User: How does this antibody Fv sit on its target, a helix-turn-helix domain protein from Methanomassiliicoccales?
Target: MEIEEVAKALSSDTRLKILRLLAEGEASAVHVYKVYNERFSDRRERATIYRELEVLFKCNFLVKTYKEESKEIVYRLAARSINLDLIQMTACAGP
Starting design: VH: EVKLLESGPGLVAPSESLSITCTISGFSLADHPISWIRQPPGKGLEWLGVIWEDGETYFNSLFKSRLSITRDNSKSQVFLEMDSLQTDDTAMYYCAKTNNFNSPEYWGQGTSVTVSS VL: EIVMTQSPKFMSTSIGDRVNITCKATQNVLDRLTWYQQKPGQSPQALIFLIARRDTGVPARFTGSGSGTDFTLTINNVKSEDLADYFCLQSFSDEATFGSGTKLEIK

The two are predicted to dock like this:
Amino acid sequence: MEIEEVAKALSSDTRLKILRLLAEGEASAVHVYKVYNERFSDRRERATIYRELEVLFKCNFLVKTYKEESKEIVYRLAARSINLDLIQMTACAGP
Amino acid sequence: EVKLLESGPGLVAPSESLSITCTISGFSLADHPISWIRQPPGKGLEWLGVIWEDGETYFNSLFKSRLSITRDNSKSQVFLEMDSLQTDDTAMYYCAKTNNFNSPEYWGQGTSVTVSS
Amino acid sequence: EIVMTQSPKFMSTSIGDRVNITCKATQNVLDRLTWYQQKPGQSPQALIFLIARRDTGVPARFTGSGSGTDFTLTINNVKSEDLADYFCLQSFSDEATFGSGTKLEIK
């Protein structure tokens, strides 16, 4: 990952709150939407939550899985941490 | 088995209101959104709105002032109300079980509504 | 409002042919793109979700492709039962929008 992409993805208060929610386990966009609006005062619309989840997915913070049995998409954290290499100007998943 | 059945008045006079009932079986309204779609004769599909499993609703902005979607989970029913019908509201009306990314998945057979004097 | 433009509006083809139906969105809809088939006298049926995921029971000759704003439904080895209208749907926004539709006839 590029450090610039990581910094841009993490510059959003909404995306940071979504990451906190997903630290508790995998969830669908619908579930994230409900819990976000129960827990935080800055209410977000469904489309906004979905868009922010997809930004995090495309930046490799999340893994997206389609579950055939329930016919739903769920997101989970791709890693517990991210390591920044300031000499190489790169970012990679940590332990 | 998933089933949806629309039931409506058939014929409505201009300026009157439309009420259509969608009765479902094989799944719970508490778990799935329901969408409403219509199709004028010989024309394409028009998305009207959705009611999510938490009761939240969204509508096509062209029809929003005239539409209401409500439900009764205990009866497994969803209701579409539309006010001030005109002849161009003549269409087949469908309800559909909708997935969590807002795409209709299973459709009812539809009910025909004609708006005429 | 997101507008979905389908082309062609009408297509006549022969059994065994390959058919491409396109859908263009006025803005990026990410992967929230679904294709529907409506046979004469029937309700629409889902074919493909999320650009390329075939619904249960949909023959492998139906494939979806594309990204962002440009999407294609491909029907390989067209069969007589493929006579239908085809519609795309975006569900990225809270207000979903159908494409204008494509009528496929079999010669």
């Amino acid at each position: 990952m590029e450090i610039e992409e990581v910094a841009k993805a993490l510059s959003s208060d909404t995306r940071l709150k979504i990451l906190r929610l997903l630290a508790e386990g995998e969830a669908s966009a619908v579930h994230v939407y409900k819990v976000y609006n129960e827990r935080f005062s800055d209410r977000r619309e469904r489309a906004t939550i979905y868009r922010e989840l997809e930004v995090l997915f495309k930046c490799n913070f999340l893994v997206k899985t389609y579950k055939e049995e329930s016919k739903e998409i769920v997101y989970r954290l791709a890693a517990r941490s991210i390591n920044l290499d300031l000499i190489q100007m790169t970012a990679c998943a940590g332990p | 088995e998933v089933k949806l059945l629309e039931s409506g008045p058939g014929l409505v006079a201009p300026s009157e209101s439309l009420s259509i009932t969608c009765t479902i079986s094989g799944f719970s309204l508490a778990d799935h959104p329901i969408s409403w779609i219509r199709q004028p004769p010989g024309k394409g599909l028009e998305w009207l709105g959705v009611i999510w499993e938490d009761g939240e609703t969204y509508f096509n902005s062209l029809f929003k002032s005239r539409l209401s979607i409500t439900r009764d989970n205990s009866k497994s029913q969803v209701f579409l109300e539309m006010d001030s019908l005109q002849t161009d509201d003549t269409a087949m009306y469908y309800c559909a079980k909708t997935n969590n990314f807002n795409s209709p998945e299973y459709w009812g057979q539809g009910t025909s509504v004609t708006v005429s004097s | 409002e997101i507008v979905m433009t389908q082309s062609p509006k009408f297509m006549s083809t022969s059994i065994g042919d390959r058919v491409n139906i396109t859908c263009k969105a006025t803005q990026n809809v990410l992967d929230r793109l679904t294709w529907y088939q409506q046979k004469p006298g029937q309700s629409p049926q889902a074919l493909i979700f999320l650009i390329a995921r075939r619904d249960t029971g949909v023959p492998a000759r139906f494939t979806g492709s594309g990204s962002g704003t440009d999407f294609t439904l491909t029907i390989n080895n067209v069969k007589s039962e493929d006579l239908a209208d085809y519609f795309c749907l975006q569900s990225f926004s809270d207000e979903a929008t159908f494409g204008s539709g494509t009528k496929l006839e079999i010669k």

Reply: Every structure and binding effect here is a computational prediction, with nothing measured. H: and L: mark the heavy and light chains, each numbered sequentially; unprefixed residues are the target's.

CDR-H2 meets Lys34 and Arg46 with acidic and aromatic side chains, while CDR-H3 reaches Val30, Lys71 and Glu72. CDR-L1 and CDR-L3 gather around helical Tyr50, and CDR-L2 covers strand residues Tyr66 and Ile73. Each round alters the template, the best design so far.

User: L:Arg32 rests against Tyr50, and L:Arg53 against Tyr66. Tighter or looser after L:R32K + L:R53N?

Reply: Much looser, by prediction, with no reliable placement on the target. Arginine's flat guanidinium may suit these rings, but either swap could be responsible.

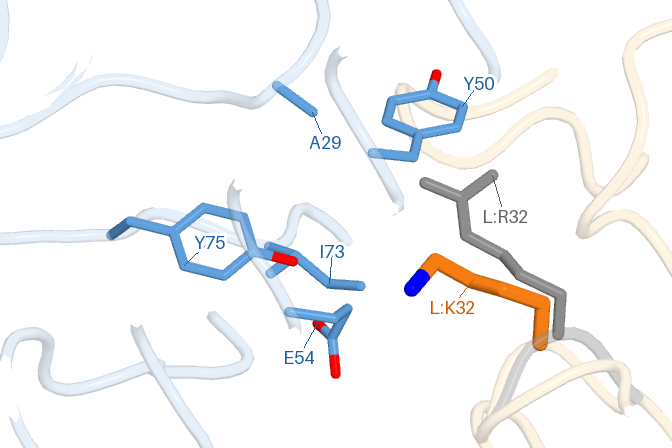
L:R32K near Tyr50, Glu54 and Ile73, with the old side chain gray, the new one orange and target residues blue. Throughout, dashed lines are the polar contacts of just the one model drawn; the discussion ignores those that don't recur across predictions.

User: What is the net effect of L:R32Y alone, at that Tyr50 contact?

Reply: A predicted loss. Tyrosine still meets Tyr50, but L:Asp31 loses its hydrogen bond there. H:Asp54 and H:Tyr58 release Arg46, which pairs with L:Asp94 instead. The ring may unsettle the wider fit.

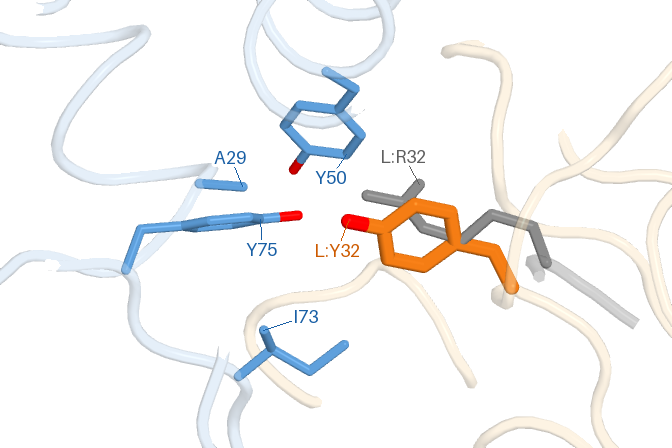
L:R32Y beside Ala29, Tyr50 and Ile73.

User: H:Asn99 only grazes Lys71. What happens with H:N99L?

Reply: Predicted binding improves, and this becomes the template. Leucine settles against Lys71, probably along the lysine's hydrocarbon stem.

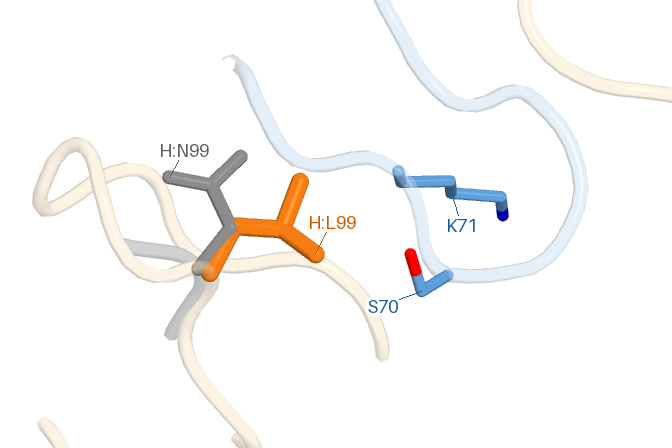
H:N99L beside Ser70 and Lys71.

User: Tighter or looser if that leucine against Lys71 changes again, through H:L99I?

Reply: Far looser in the model. Isoleucine still touches Lys71, and L:Phe49 joins it, so the contacts don't explain the drop. Branching nearer the backbone may strain the loop.

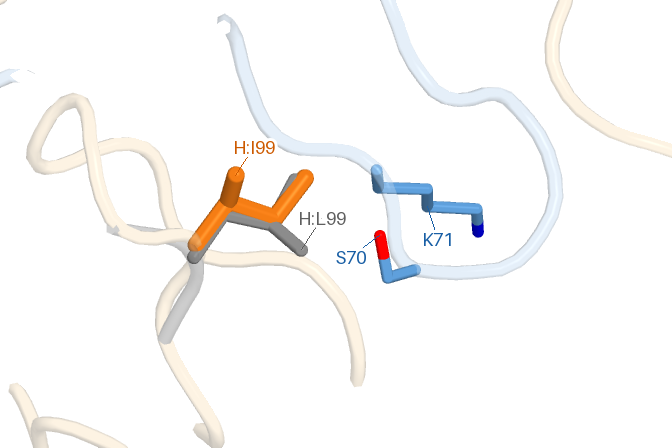
H:L99I beside Ser70 and Lys71.

User: L:Asp55 forms a salt bridge with Lys71. What is the net effect of L:D55G?

Reply: Essentially none is predicted, so the template stays. Glycine makes no lasting contact, while H:Asn100 gains a hydrogen bond to Glu72. The bridge may be dispensable because H:Glu105 also offers Lys71 a negative charge.

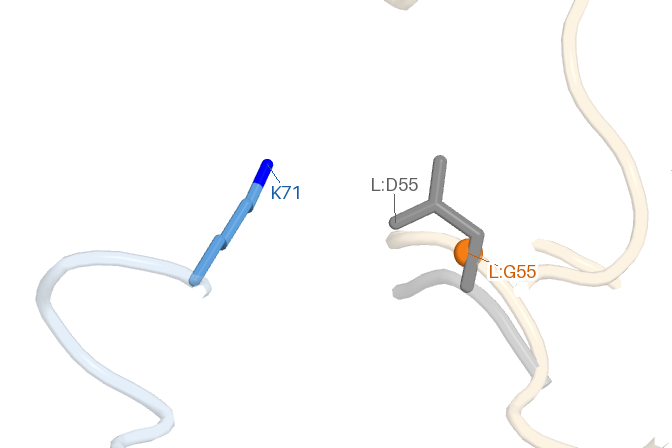
L:D55G near Lys71.

User: L:Arg53 lies against Tyr66, and L:Asp94 near the similarly charged Glu45. What happens with L:R53V + L:D94R?

Reply: Predicted binding deteriorates sharply, leaving no trustworthy arrangement. Valine may be too short for Tyr66, or the new arginine may repel Arg46.

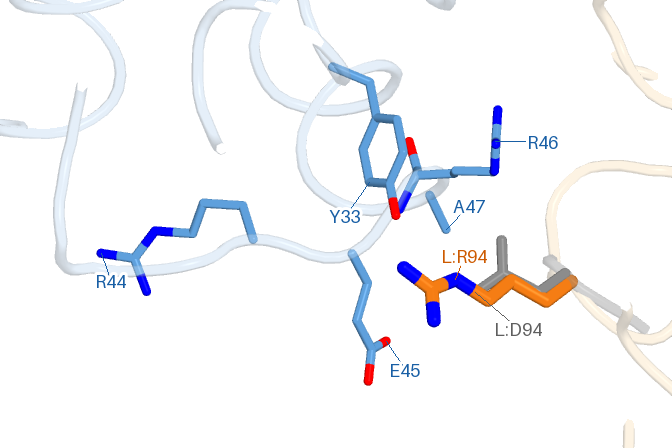
L:D94R, overlaid on the template's pose, near Arg44, Glu45 and Arg46.

User: L:Leu30 touches Tyr50 and Glu54, and L:Phe92 touches Tyr50 and Arg51. Tighter or looser after L:L30D + L:F92I?

Reply: Looser, as modelled. Aspartate pairs with Lys58 but sits near Glu54's negative charge. Isoleucine keeps Tyr50 without reaching Arg51, and L:Asp31 loses its Tyr50 hydrogen bond. The new salt bridge apparently cannot repay these costs.

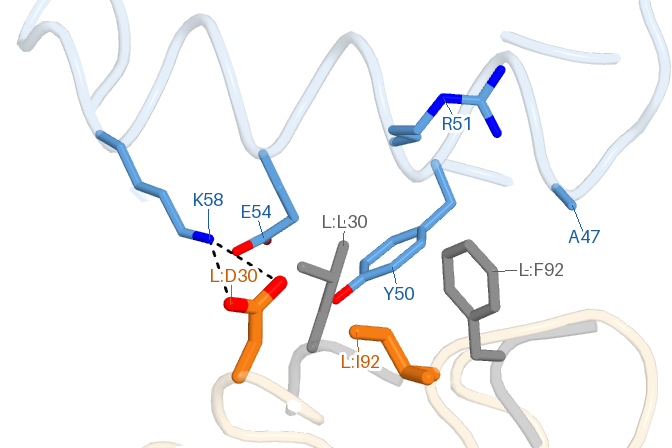
L:L30D + L:F92I near Tyr50, Arg51, Glu54 and Lys58.

User: What is the net effect of L:R53W, where arginine meets Tyr66?

Reply: A computed loss. Tryptophan still lies against Tyr66, so that contact doesn't explain it. Arginine's charge may matter, with Glu68 nearby.

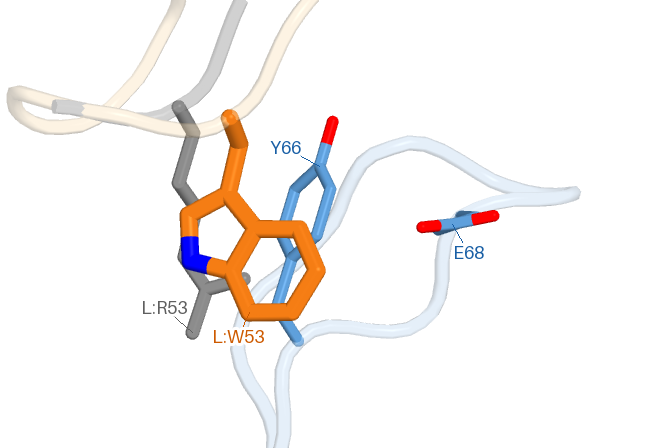
L:R53W beside Tyr66 and Glu68.

User: L:Asp31 hydrogen-bonds to Tyr50 and pairs with Lys64, though close to Glu54. L:Asp94 neighbors Glu45. What happens with L:D31V + L:D94H?

Reply: Binding is expected to deteriorate badly, and no dependable complex emerges. Valine's side chain can form neither polar link, a plausible cause, though histidine may contribute.

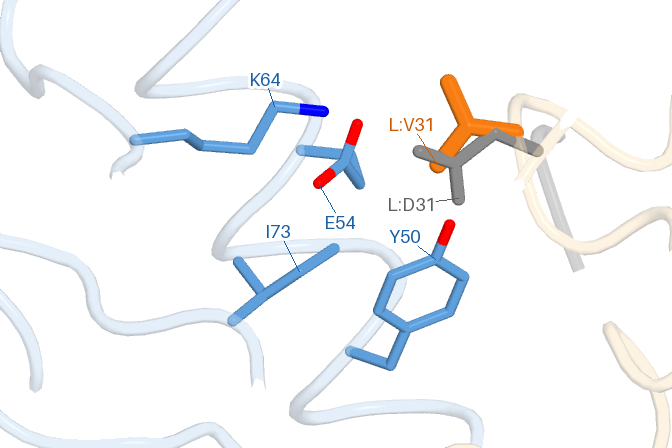
L:D31V near Tyr50, Glu54 and Lys64.

User: H:Glu56 hydrogen-bonds to Tyr33 and pairs with Arg46. Tighter or looser after H:E56Y?

Reply: Looser, the prediction says. Tyrosine leans on Arg46, but both polar links vanish and H:Tyr58 loses that arginine. This spot seems to want an acid.

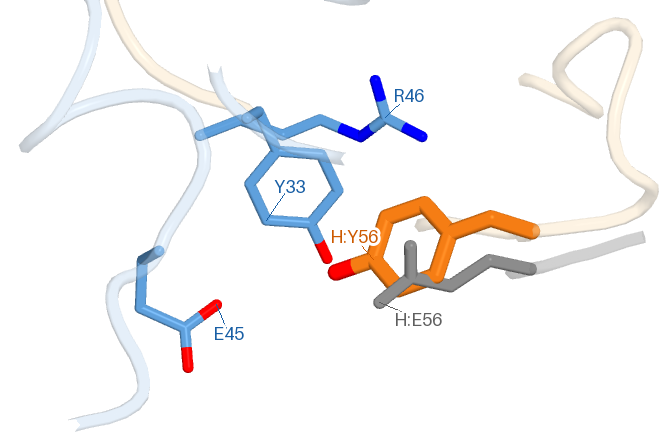
H:E56Y beside Tyr33 and Arg46.

User: H:Glu53 pairs with Lys34, and L:Asp94 is still near Glu45. What is the net effect of H:E53D + L:D94N?

Reply: A predicted gain, and both enter the template. The shorter acid keeps Lys34, while asparagine hydrogen-bonds to Glu45 and the Ala47 backbone. Turning repulsion into a hydrogen bond plausibly helps, though neither swap is tested alone.

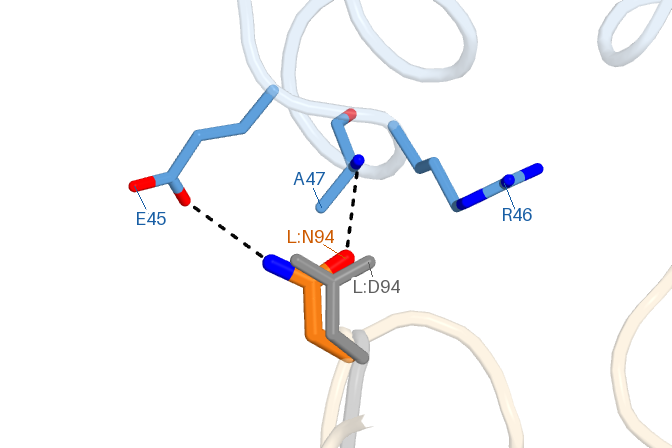
L:D94N beside Glu45, Arg46 and Ala47.

User: L:Leu30 touches Tyr50 and Glu54, while L:Asp31 holds Tyr50 and Lys64. What happens with L:L30N + L:D31L?

Reply: Modelled binding falls steeply, with no credible docking. Once more a variant lacking L:Asp31 fares badly, though losing leucine's nonpolar contact could also matter.

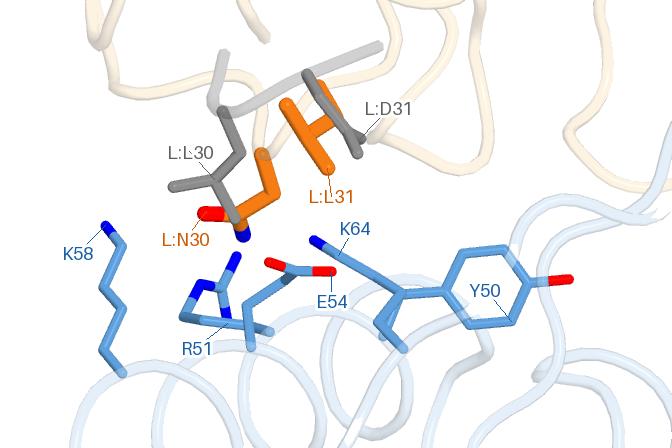
L:L30N + L:D31L near Tyr50, Glu54 and Lys64.

User: H:Asn100 touches Val30. Tighter or looser with H:N100D + L:L30F, which also replaces that leucine by Tyr50 and Glu54?

Reply: Neither, really, by prediction, so the template stands. Aspartate keeps Val30 but sits near acidic Glu72. Phenylalanine adds Arg51 to leucine's contacts, while L:Asp31's backbone loses its hydrogen bond to Tyr50. Gains and costs may cancel.

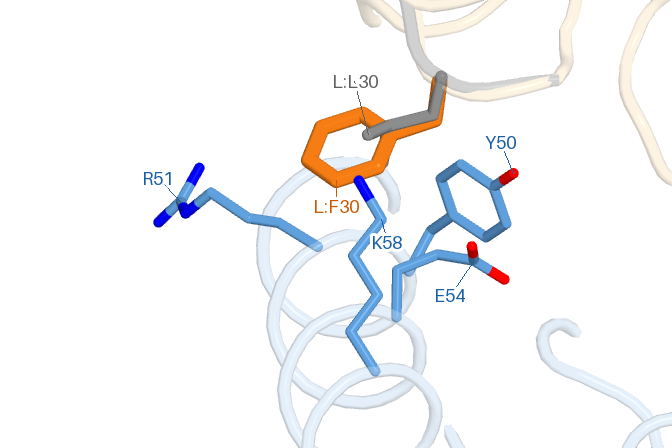
L:L30F near Tyr50, Arg51 and Glu54.

User: What is the net effect of H:E56D + H:N100D, where glutamate holds Tyr33 and Arg46 and asparagine touches Val30?

Reply: No real change is computed, and neither is kept. H:Asp56 preserves both polar links, suggesting that charge matters more than length there. H:Asp100 again meets Val30, near Glu72.

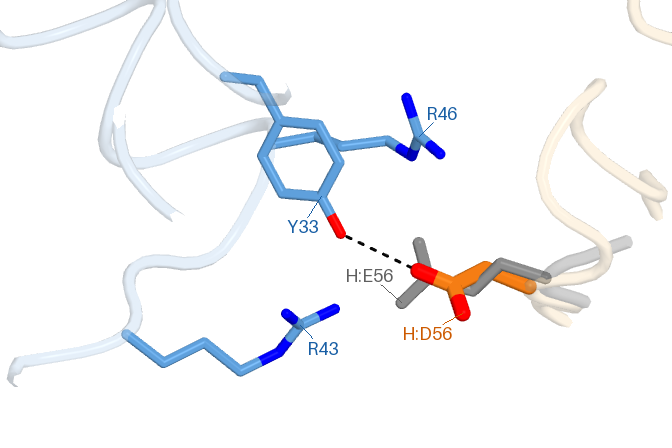
H:E56D near Tyr33, Arg43 and Arg46.

User: With H:Asn100 on Val30 and L:Phe92 on Tyr50 and Arg51, what happens after H:N100D + L:F92M?

Reply: Binding is predicted to improve, and both join the template. Aspartate sits as before, methionine keeps Tyr50 and Arg51, and L:Leu30 now reaches Arg51. Flexible methionine may let this patch settle. Since the other H:N100D pairs stay level, it is the likelier contributor, but no variant isolates it.

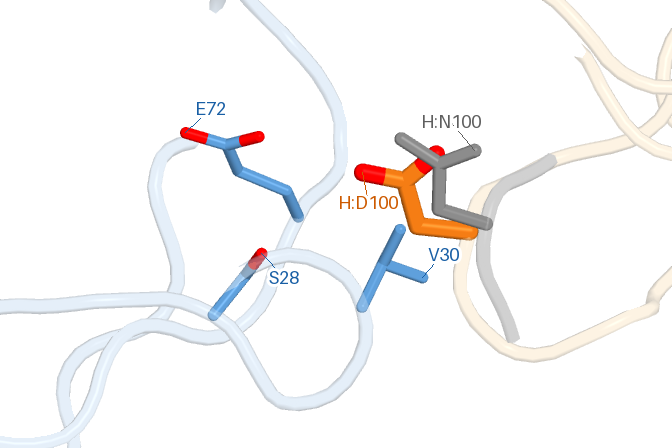
H:N100D near Ser28, Val30 and Glu72.

User: H:Tyr58 rests against Arg46, and H:Leu99 against Lys71. Tighter or looser after H:Y58F + H:L99I?

Reply: Much looser in the model, although both contacts persist and H:Asp100 now touches Glu72. H:L99I alone gives a large predicted loss, so it could account for this one, leaving phenylalanine's effect unclear.

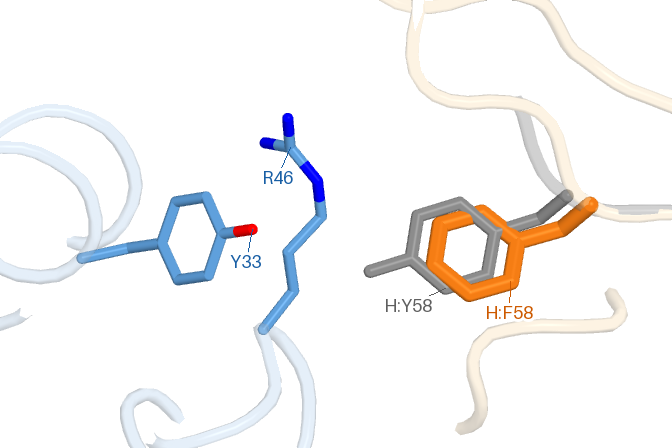
H:Y58F beside Tyr33 and Arg46.

User: Which design comes out best?

Reply: The one carrying H:E53D + H:N99L + H:N100D + L:F92M + L:D94N. Its interface is confidently modelled, and its predicted binding is far better than the starting design's.
Final design: VH: EVKLLESGPGLVAPSESLSITCTISGFSLADHPISWIRQPPGKGLEWLGVIWDDGETYFNSLFKSRLSITRDNSKSQVFLEMDSLQTDDTAMYYCAKTLDFNSPEYWGQGTSVTVSS VL: EIVMTQSPKFMSTSIGDRVNITCKATQNVLDRLTWYQQKPGQSPQALIFLIARRDTGVPARFTGSGSGTDFTLTINNVKSEDLADYFCLQSMSNEATFGSGTKLEIK

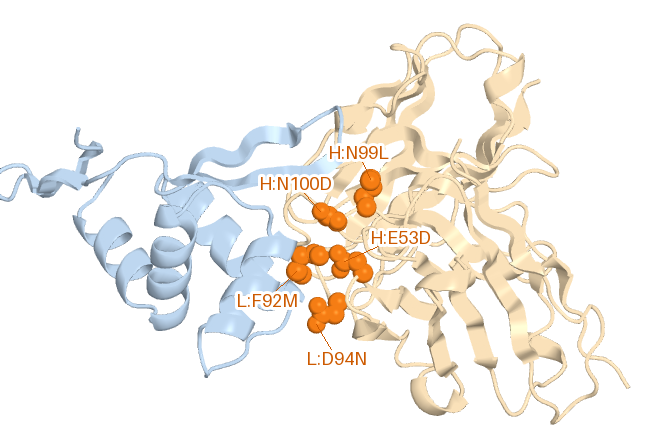
The whole final complex, with the target pale blue, the binder pale orange and side chains that differ from the start as orange spheres.

User: What does this target want from a binder?

Reply: The predictions favor acids facing Lys34 and Arg46: H:Asp53, H:Asp54 and either acid at H:56, alongside aromatic H:Trp52 and H:Tyr58. At Lys71 they favor leucine at H:99, while the salt bridge from L:Asp55 looks optional.

Around Tyr50 and Arg51, they favor nonpolar side chains at L:30 and L:92, leucine and methionine in the best design, with L:Asp31 linking Tyr50 and Lys64. They also favor L:Arg32 and L:Arg53 against the target's tyrosines, and neutral L:Asn94 beside Glu45, though the evidence for positions L:30, L:31, L:92 and L:94 comes only from paired swaps.

They argue against isoleucine at H:99, nonpolar replacements for L:Asp31, and trading the charges at H:56, L:32 or L:53 for the aromatic rings tried here, even when the ring still touches the target.